Student: The target is a DUF4332 domain-containing protein from Actinomycetes: MSNVDAAVSRSCEMAHVENDLARIKGIGPKHAEVLKSIGVDSVKELRHRNAEKLKEMIETRHGKVIGLSVAECEDWISQAKALDS

The starting antibody Fv, numbered sequentially along its heavy (HC) and light (LC) chains, is: VH: DVQLQESGPSLVKPSQTLSLTCSVTGDSVTSRLWSWIRKFPGNRLEYMGYVGSSGRTYYNPSLKSRISITRDTSKNQYYLDLNSVTTEDTATYYCANSPYGYWGQGTLVTVSA VL: DIVLTQSPATLSVTPGNSVSLSCRASQSVHNFLHWYQQKSHESPRLLIKYASQLVSGIPSRFSGSGSGTDFTLSINSVETEDFGMYFCQQLFDDPDTFGGGTKLEIK

Structure prediction before any mutation:
């Protein structure tokens, strides 16, 4: 494996860990930072959440997040469950 | 200031439905996640479930299908219904919003023949 | 369910001495851990939110520390008004769960 391939491989693994949530449509970099700050740092952690609780966990740490709704949280969770299979 | 107050019967017979009301003042029942928590004799606390801002609910699996939590936005109240009670459901019942530390004063419900 | 184990079950202390109460979670709850005081015939009183944040109006002799699975509530120079039950609560996973409590009593 070339040095470039090794660097890309490590970067992909780091990006997968950091960007695991990016597999969810609607979770941008800001959302991913917010979710990681409350311990929801992967699709695995997201899929077992309840939307109401997830929104409240976010708001109690960060205050209101513009554009964040329970329906949006539910959509994220539903996608996470579908990816788990 | 947010205040929560439980109301309802203090005595319920086995097999009946325990029904409680939580009156919320100082905040809207639609603005936060609102929960029911109970404390058994011997100081064990159990989180029963909640209703959130959208009206979606969560129920502790330990209560299975016996529990229902509903709300009335025009009265700014939310409710607990616990079906088919037994003496093991004797407890002090609290309405609460735990993240902000809001608790009602609690109401003792005794289940007895 | 995440199990919270509080120890000791009872802690006897002479007023003026300092104490530490333990809460251990069966899996990580990050910082989603609250500490409550409950005296007889009262509702729980929130002391510490999110492991270490002192609630407004709570005396500064109370402090919280820890994250993940091991948490400590510390009371520096216990006063007679501090005697009662202390509970931890995790708010990370549904359902929320509570520890079994530590009774703080006069020695």
């Amino acid at each position: 494996m070339s040095n470039v391939d090794a660097a890309v491989s490590r970067s992909c693994e780091m990006a997968h860990v950091e960007n695991d949530l990016a597999r969810i449509k609607g979770i941008g970099p800001k959302h991913a930072e917010v979710l990681k700050s409350i311990g929801v740092d992967s699709v695995k952690e997201l899929r077992h959440r309840n939307a109401e609780k997830l929104k409240e966990m976010i708001e109690t740490r960060h205050g209101k997040v513009i554009g964040l709704s329970v329906a949006e949280c539910e959509d994220w969770i539903s996608q996470a469950k579908a990816l788990d299979s | 200031d947010v205040q929560l107050q439980e109301s309802g019967p203090s005595l319920v017979k086995p097999s009946q439905t325990l029904s409680l009301t939580c009156s919320v003042t100082g905040d809207s029942v639609t603005s936060r996640l609102w929960s029911w928590i109970r404390k058994f004799p011997g100081n064990r606390l159990e989180y029963m479930g909640y209703v959130g801002s959208s009206g979606r609910t969560y129920y502790n699996p330990s209560l299975k299908s016996r529990i229902s939590i509903t709300r009335d936005t025009s009265k700014n109240q939310y409710y607990l219904d616990l079906n088919s009670v037994t003496t093991e459901d004797t407890a002090t019942y609290y309405c609460a919003n735990s993240p902000y530390g809001y608790w009602g004063q609690g109401t003792l419900v005794t289940v007895s023949a | 369910d995440i199990v919270l184990t509080q120890s000791p079950a009872t802690l006897s202390v002479t007023p003026g001495n300092s104490v530490s109460l333990s809460c251990r979670a069966s899996q990580s709850v990050h910082n989603f851990l609250h500490w409550y005081q409950q005296k007889s015939h009262e509702s729980p009183r929130l002391l510490i939110k999110y492991a270490s944040q002192l609630v407004s109006g709570i005396p500064s002799r109370f402090s919280g520390s820890g994250s993940g699975t091991d948490f400590t509530l510390s009371i520096n120079s216990v006063e007679t008004e501090d005697f009662g039950m202390y509970f931890c609560q995790q708010l990370f996973d549904d359902p929320d769960t509570f520890g079994g409590g530590t009774k703080l009593e006069i020695k």

Tutor: All the structures and binding effects here are computed predictions rather than measurements.

Student: What happens with lysine in place of HC Arg56 and methionine in place of HC Pro99?

Tutor: The variant ranks better, and both edits carry forward. HC Lys56 keeps arginine's contacts with target Glu52 and trades packing against target Val70 for a salt bridge to Glu74. Proline touched only target Glu56, whereas the longer, flexible methionine also reaches Met57 and Thr60. Either gain could explain the improvement.

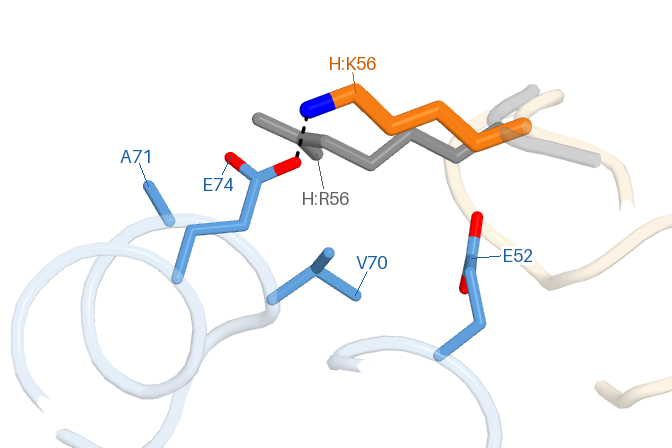
Lysine (new, orange) in place of HC Arg56 (old, gray), with target Glu52, Val70 and Glu74 (blue). Each close-up shows one of several predicted models, with close polar atoms joined by dashes; a bond that most other predictions lack is treated as absent in the text.

Student: Building on that, what about aspartate in place of LC Asn31 and leucine in place of LC Phe32?

Tutor: This pair is predicted to stabilize the complex, and joins the best design so far. Asparagine's hydrogen bond to target Arg61 becomes a salt bridge. The smaller leucine still meets target Ile38 but no longer Met57, so the new charge pair may outweigh some lost packing.

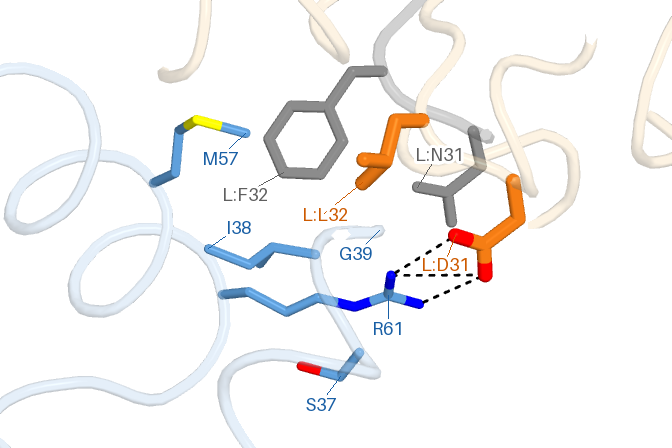
Aspartate and leucine in place of LC Asn31 and Phe32, near target Ile38, Met57 and Arg61.

Student: And asparagine in place of HC Tyr50, with arginine in place of HC Tyr100?

Tutor: It ranks about level with the best design so far, so neither edit stays. Arginine keeps the packing against target Thr60, hydrogen-bonds to it and forms a salt bridge with Glu56. The shorter asparagine loses tyrosine's contacts with target Asn50 and Lys53, possibly offsetting any gain.

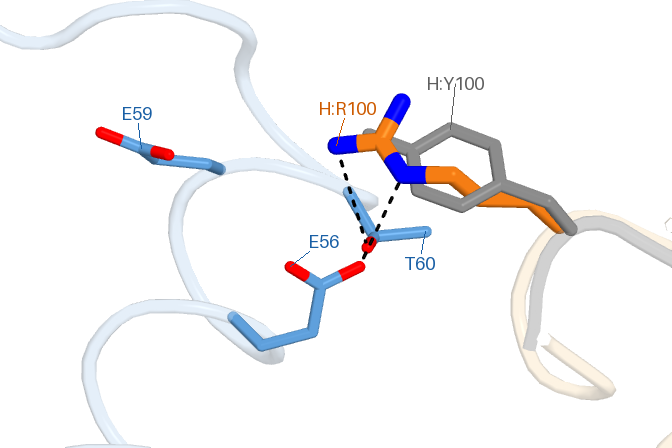
Arginine in place of HC Tyr100, near target Glu56 and Thr60.

Student: How do isoleucine in place of LC Tyr50 and leucine in place of LC Gln53 fare?

Tutor: They rank worse. Isoleucine still lies against target Arg61, while leucine loses glutamine's glancing contact with it. An aromatic ring may suit arginine's flat, charged end better than a branched hydrocarbon does.

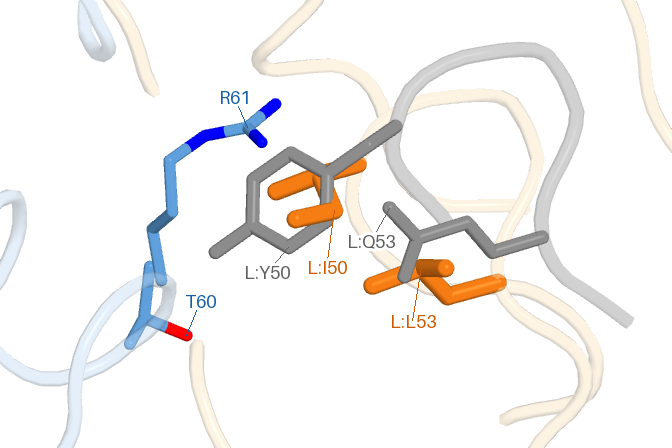
Isoleucine and leucine in place of LC Tyr50 and Gln53, near target Thr60 and Arg61.

Student: What about tryptophan in place of HC Met99 and isoleucine in place of LC Asp31?

Tutor: That is predicted to destabilize the complex greatly. Tryptophan touches the same target residues as methionine, but uncharged isoleucine gives up the salt bridge to target Arg61. That loss is a likely cause, though tryptophan's bulk could contribute.

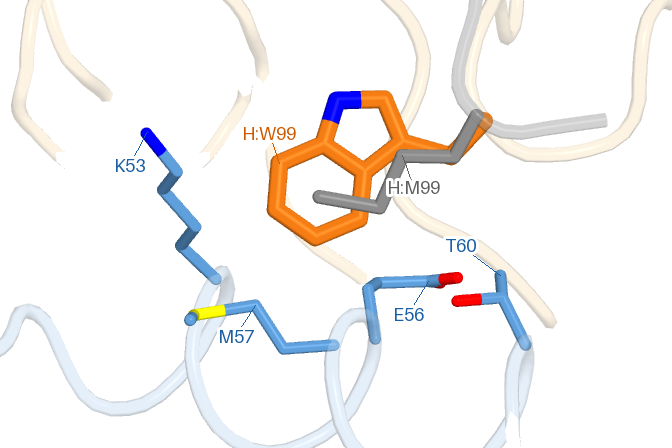
Tryptophan in place of HC Met99, near target Lys53, Glu56, Met57 and Thr60.

Student: And glutamate in place of HC Tyr50, with tyrosine in place of LC Asp31?

Tutor: The variant ranks far worse. The bridge to target Arg61 disappears again. Glutamate only grazes target Asn50 and Lys53, where HC Tyr50 packed, so a nearby opposite charge does not guarantee a salt bridge.

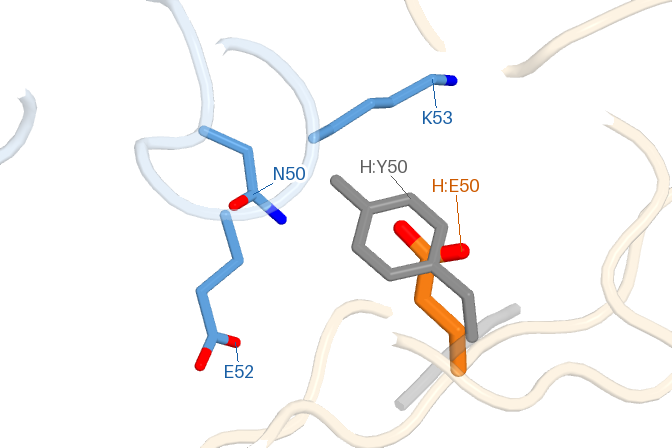
Glutamate in place of HC Tyr50, near target Asn50 and Lys53.

Student: What comes of histidine in place of HC Gly52 and glycine in place of LC His30?

Tutor: Together they rank far worse. LC Gly30 has no side chain to cover target Gly39. HC His52 presses against target Glu52, which glycine hardly reached, but HC Gly55 loses its backbone hydrogen bond there, suggesting a crowded loop.

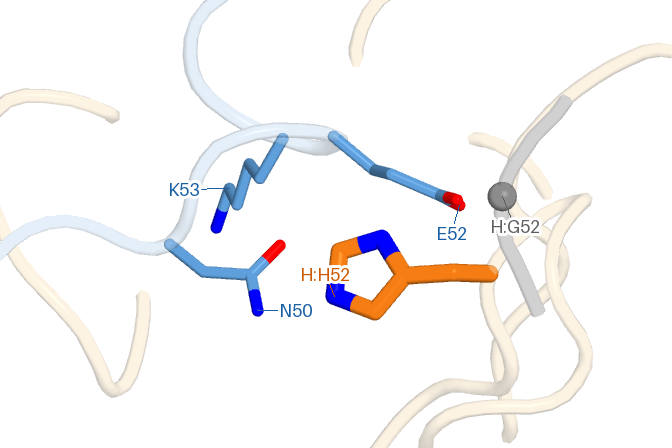
Histidine in place of HC Gly52, near target Glu52.

Student: How about asparagine in place of HC Thr57 and valine in place of LC Tyr50?

Tutor: These are predicted to destabilize the complex. Asparagine loses threonine's faint contact with target Asn50, and valine only brushes target Arg61, probably being too short to replace the ring. HC Tyr50 also loses its packing.

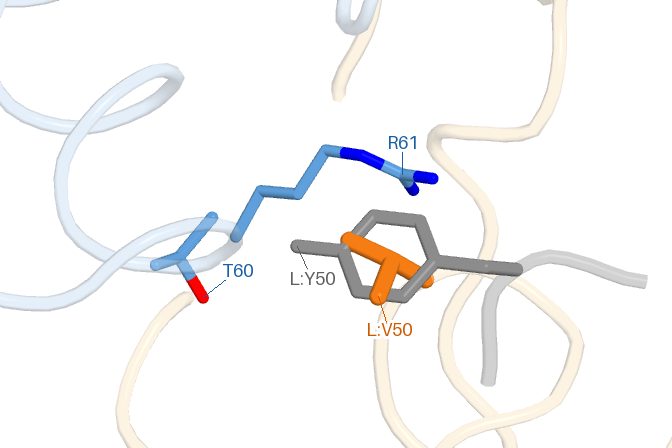
Valine in place of LC Tyr50, near target Thr60 and Arg61.

Student: And valine in place of LC Leu91, with tyrosine in place of LC Asp93?

Tutor: That ranks worse. The local contacts don't explain it: valine swaps a marginal touch on target Met57 for a backbone hydrogen bond to Lys53, and tyrosine removes a negative charge beside target Glu45. The cost may lie elsewhere, as HC Leu33 loses its backbone bond to target Glu56.

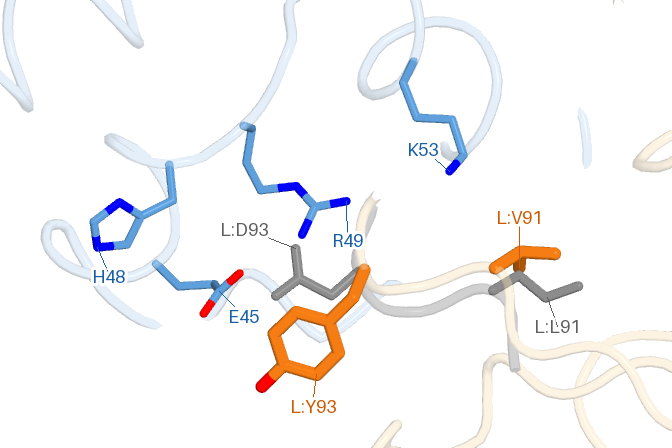
Valine and tyrosine in place of LC Leu91 and Asp93, near target Glu45, Arg49 and Lys53.

Student: What do lysine in place of HC Gly52 and glutamate in place of LC Tyr50 do?

Tutor: They are predicted to destabilize the complex severely. Glutamate adds a salt bridge to target Arg61, where tyrosine only packed. However, lysine now lies against target Asn50 and Glu52, and HC Tyr50 and Ser53 lose their hydrogen bonds to those residues. Crowding in glycine's place is again plausible.

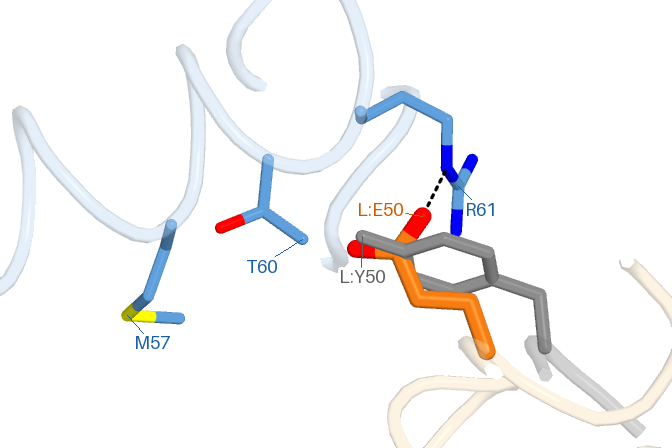
Glutamate in place of LC Tyr50, near target Thr60 and Arg61.

Student: What about methionine in place of LC Tyr50 and valine in place of LC Phe92?

Tutor: This variant ranks worse. Methionine rests on target Thr60 instead of Arg61. Valine keeps the backbone hydrogen bond to target Arg49 but loses phenylalanine's packing across Gly39, Glu45 and Arg49, a patch that seems to suit a broad side chain.

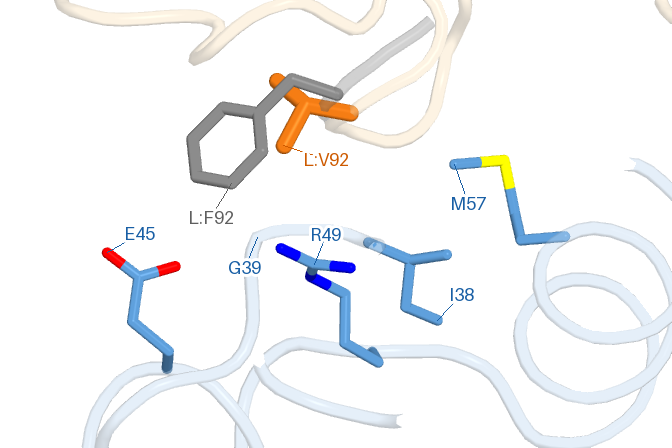
Valine in place of LC Phe92, near target Gly39, Glu45 and Arg49.

Student: And tryptophan in place of HC Leu33, with tyrosine in place of LC Leu32?

Tutor: The pair ranks far worse. Tyrosine reaches target Met57 as well as Ile38, but tryptophan loses leucine's packing on target Lys53 and its backbone bond to Glu56. HC Gly55 and Lys56 also lose their bonds to target Glu52, perhaps displaced by the added bulk.

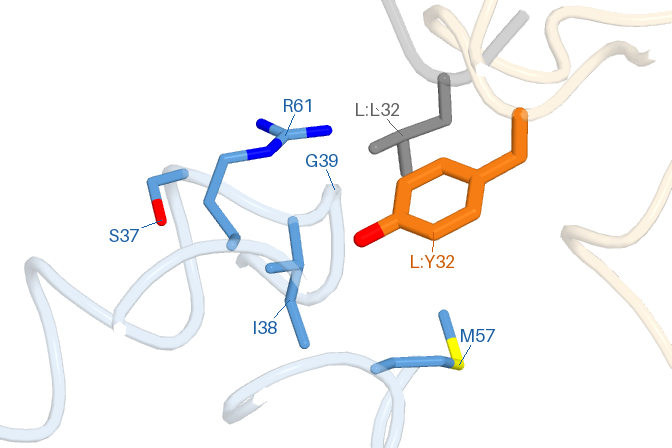
Tyrosine in place of LC Leu32, near target Ile38 and Met57.

Student: How do lysine in place of HC Gly52 and aspartate in place of HC Met99 fare?

Tutor: They rank far worse, and the binder shifts on the target. Lysine pushes against target Glu52, while aspartate keeps none of methionine's contacts. A short acid probably fits poorly beside the target's acidic Glu56 and hydrophobic Met57.

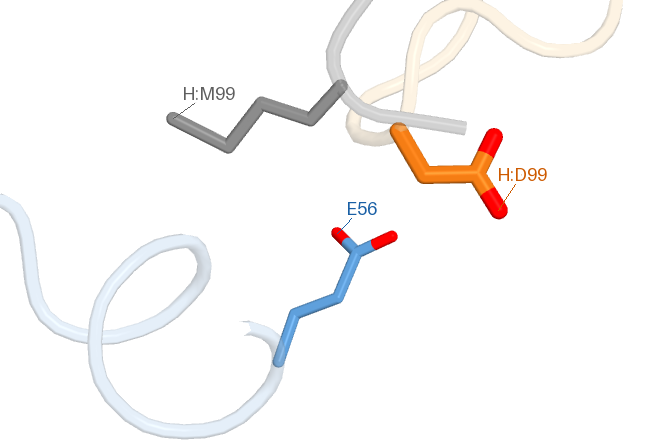
Aspartate in place of HC Met99, near target Glu56, with the old binder overlaid on the new pose.

Student: What about arginine in place of HC Tyr100 and serine in place of LC Asp93?

Tutor: The ranking hardly moves, and neither is kept. Arginine again adds bonds to target Glu56 and Thr60, and serine removes the like charge near target Glu45. Such polar gains may count for little when water competes for the same groups.

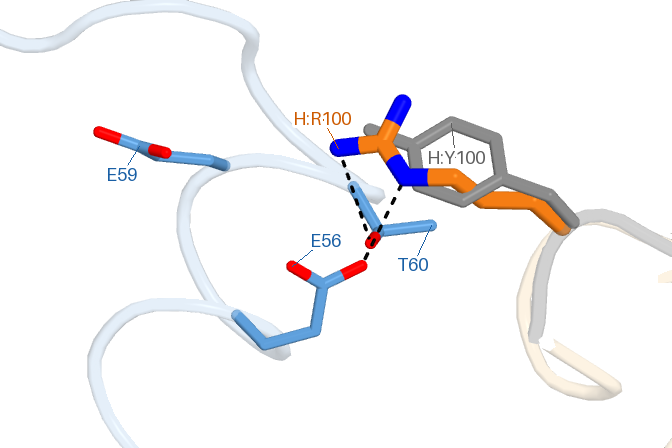
Arginine in place of HC Tyr100, near target Glu56, Glu59 and Thr60.

Student: And lysine in place of HC Leu33, with asparagine in place of HC Gly52?

Tutor: This one ranks far worse. The binder cannot be placed reliably, so its contacts are unknown. Leucine lay against target Lys53, where another positive charge might be repelled, and asparagine needs more room than glycine.

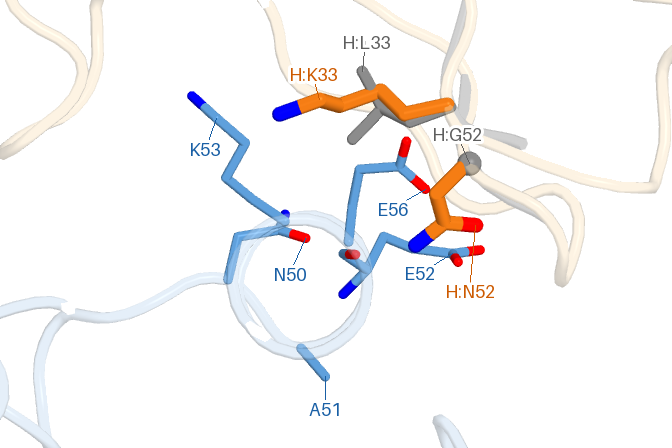
Lysine and asparagine in place of HC Leu33 and Gly52, overlaid on the earlier pose near target Glu52, Lys53 and Glu56.

Student: What happens with arginine in place of HC Lys56 and glutamate in place of LC Asp93?

Tutor: Predicted stability is essentially unchanged, so the best design so far stands. Glutamate is no longer close to target Glu45 and just skims Arg49. Arginine matches lysine's contacts, including the bridge to target Glu74, suggesting that either base serves.

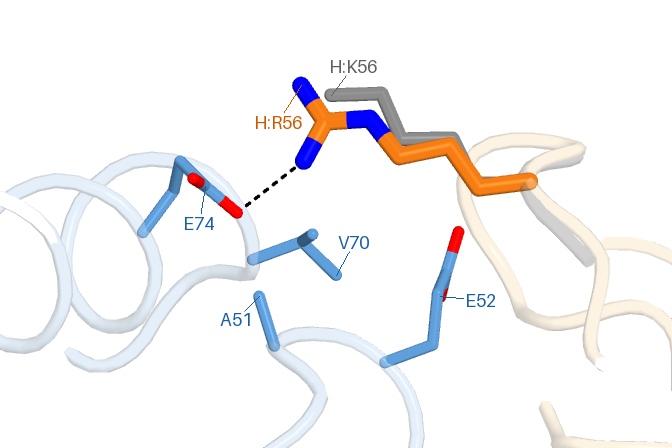
Arginine in place of HC Lys56, near target Glu52 and Glu74.

Student: How about tyrosine in place of HC Arg32 and histidine in place of HC Tyr100?

Tutor: They rank about the same and are not adopted. HC position 32 scarcely reaches target Glu56 with either residue. Histidine preserves the packing against target Thr60 and adds a hydrogen bond, without evident benefit.

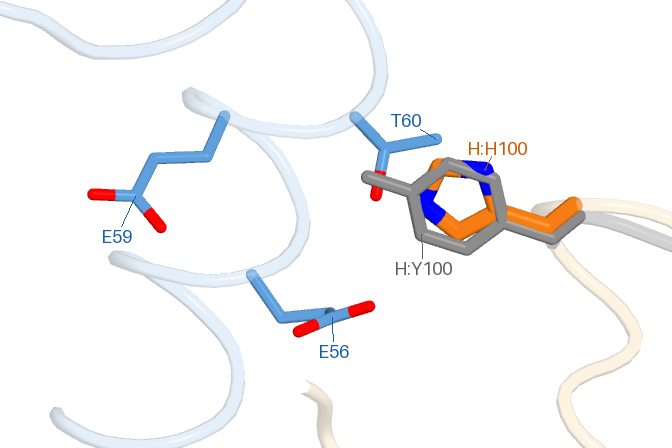
Histidine in place of HC Tyr100, near target Glu56 and Thr60.

Student: And histidine in place of HC Leu33, with serine in place of HC Thr57?

Tutor: That is predicted to destabilize the complex greatly. Histidine keeps leucine's contacts and adds a hydrogen bond to target Glu56, while serine loses a slight touch on target Asn50. The likelier cost is that HC Ser53 and Ser54 lose their backbone bonds to target Glu52.

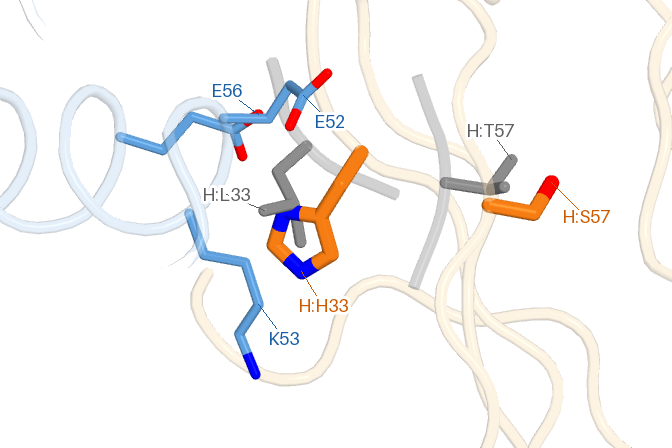
Histidine and serine in place of HC Leu33 and Thr57, near target Glu52, Lys53 and Glu56.

Student: Which design is best overall?

Tutor: The one carrying HC Lys56, HC Met99, LC Asp31 and LC Leu32, which ranks far better than the start and has a confidently predicted interface: VH: DVQLQESGPSLVKPSQTLSLTCSVTGDSVTSRLWSWIRKFPGNRLEYMGYVGSSGKTYYNPSLKSRISITRDTSKNQYYLDLNSVTTEDTATYYCANSMYGYWGQGTLVTVSA VL: DIVLTQSPATLSVTPGNSVSLSCRASQSVHDLLHWYQQKSHESPRLLIKYASQLVSGIPSRFSGSGSGTDFTLSINSVETEDFGMYFCQQLFDDPDTFGGGTKLEIK

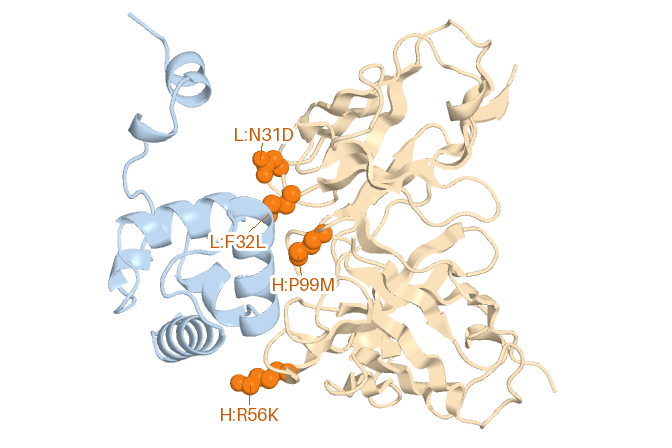
The final complex, with the target pale blue, the binder pale orange and the changed side chains as orange spheres.

Student: What does this target want from a binder?

Tutor: The edits came in pairs, so individual roles are inferred. The predictions favor matched charges: a base at HC 56 for target Glu74 and aspartate at LC 31 for target Arg61. LC Asp94 and Asp96, never varied, pair with target Lys53.

For packing, they favor HC Leu33 and Met99 against the target helix bearing Lys53 and Glu56, and LC Leu32 on target Ile38. They also favor keeping the rings of HC Tyr50 and of LC His30, Tyr50 and Phe92. HC positions 32 and 100 look more permissive.

Above all, they favor preserving the backbone hydrogen bonds from HC Ser53 through Lys56 to target Glu52. That argues against adding a side chain at HC Gly52, or putting a ring or positive charge in place of HC Leu33, even when the edit offers a new contact.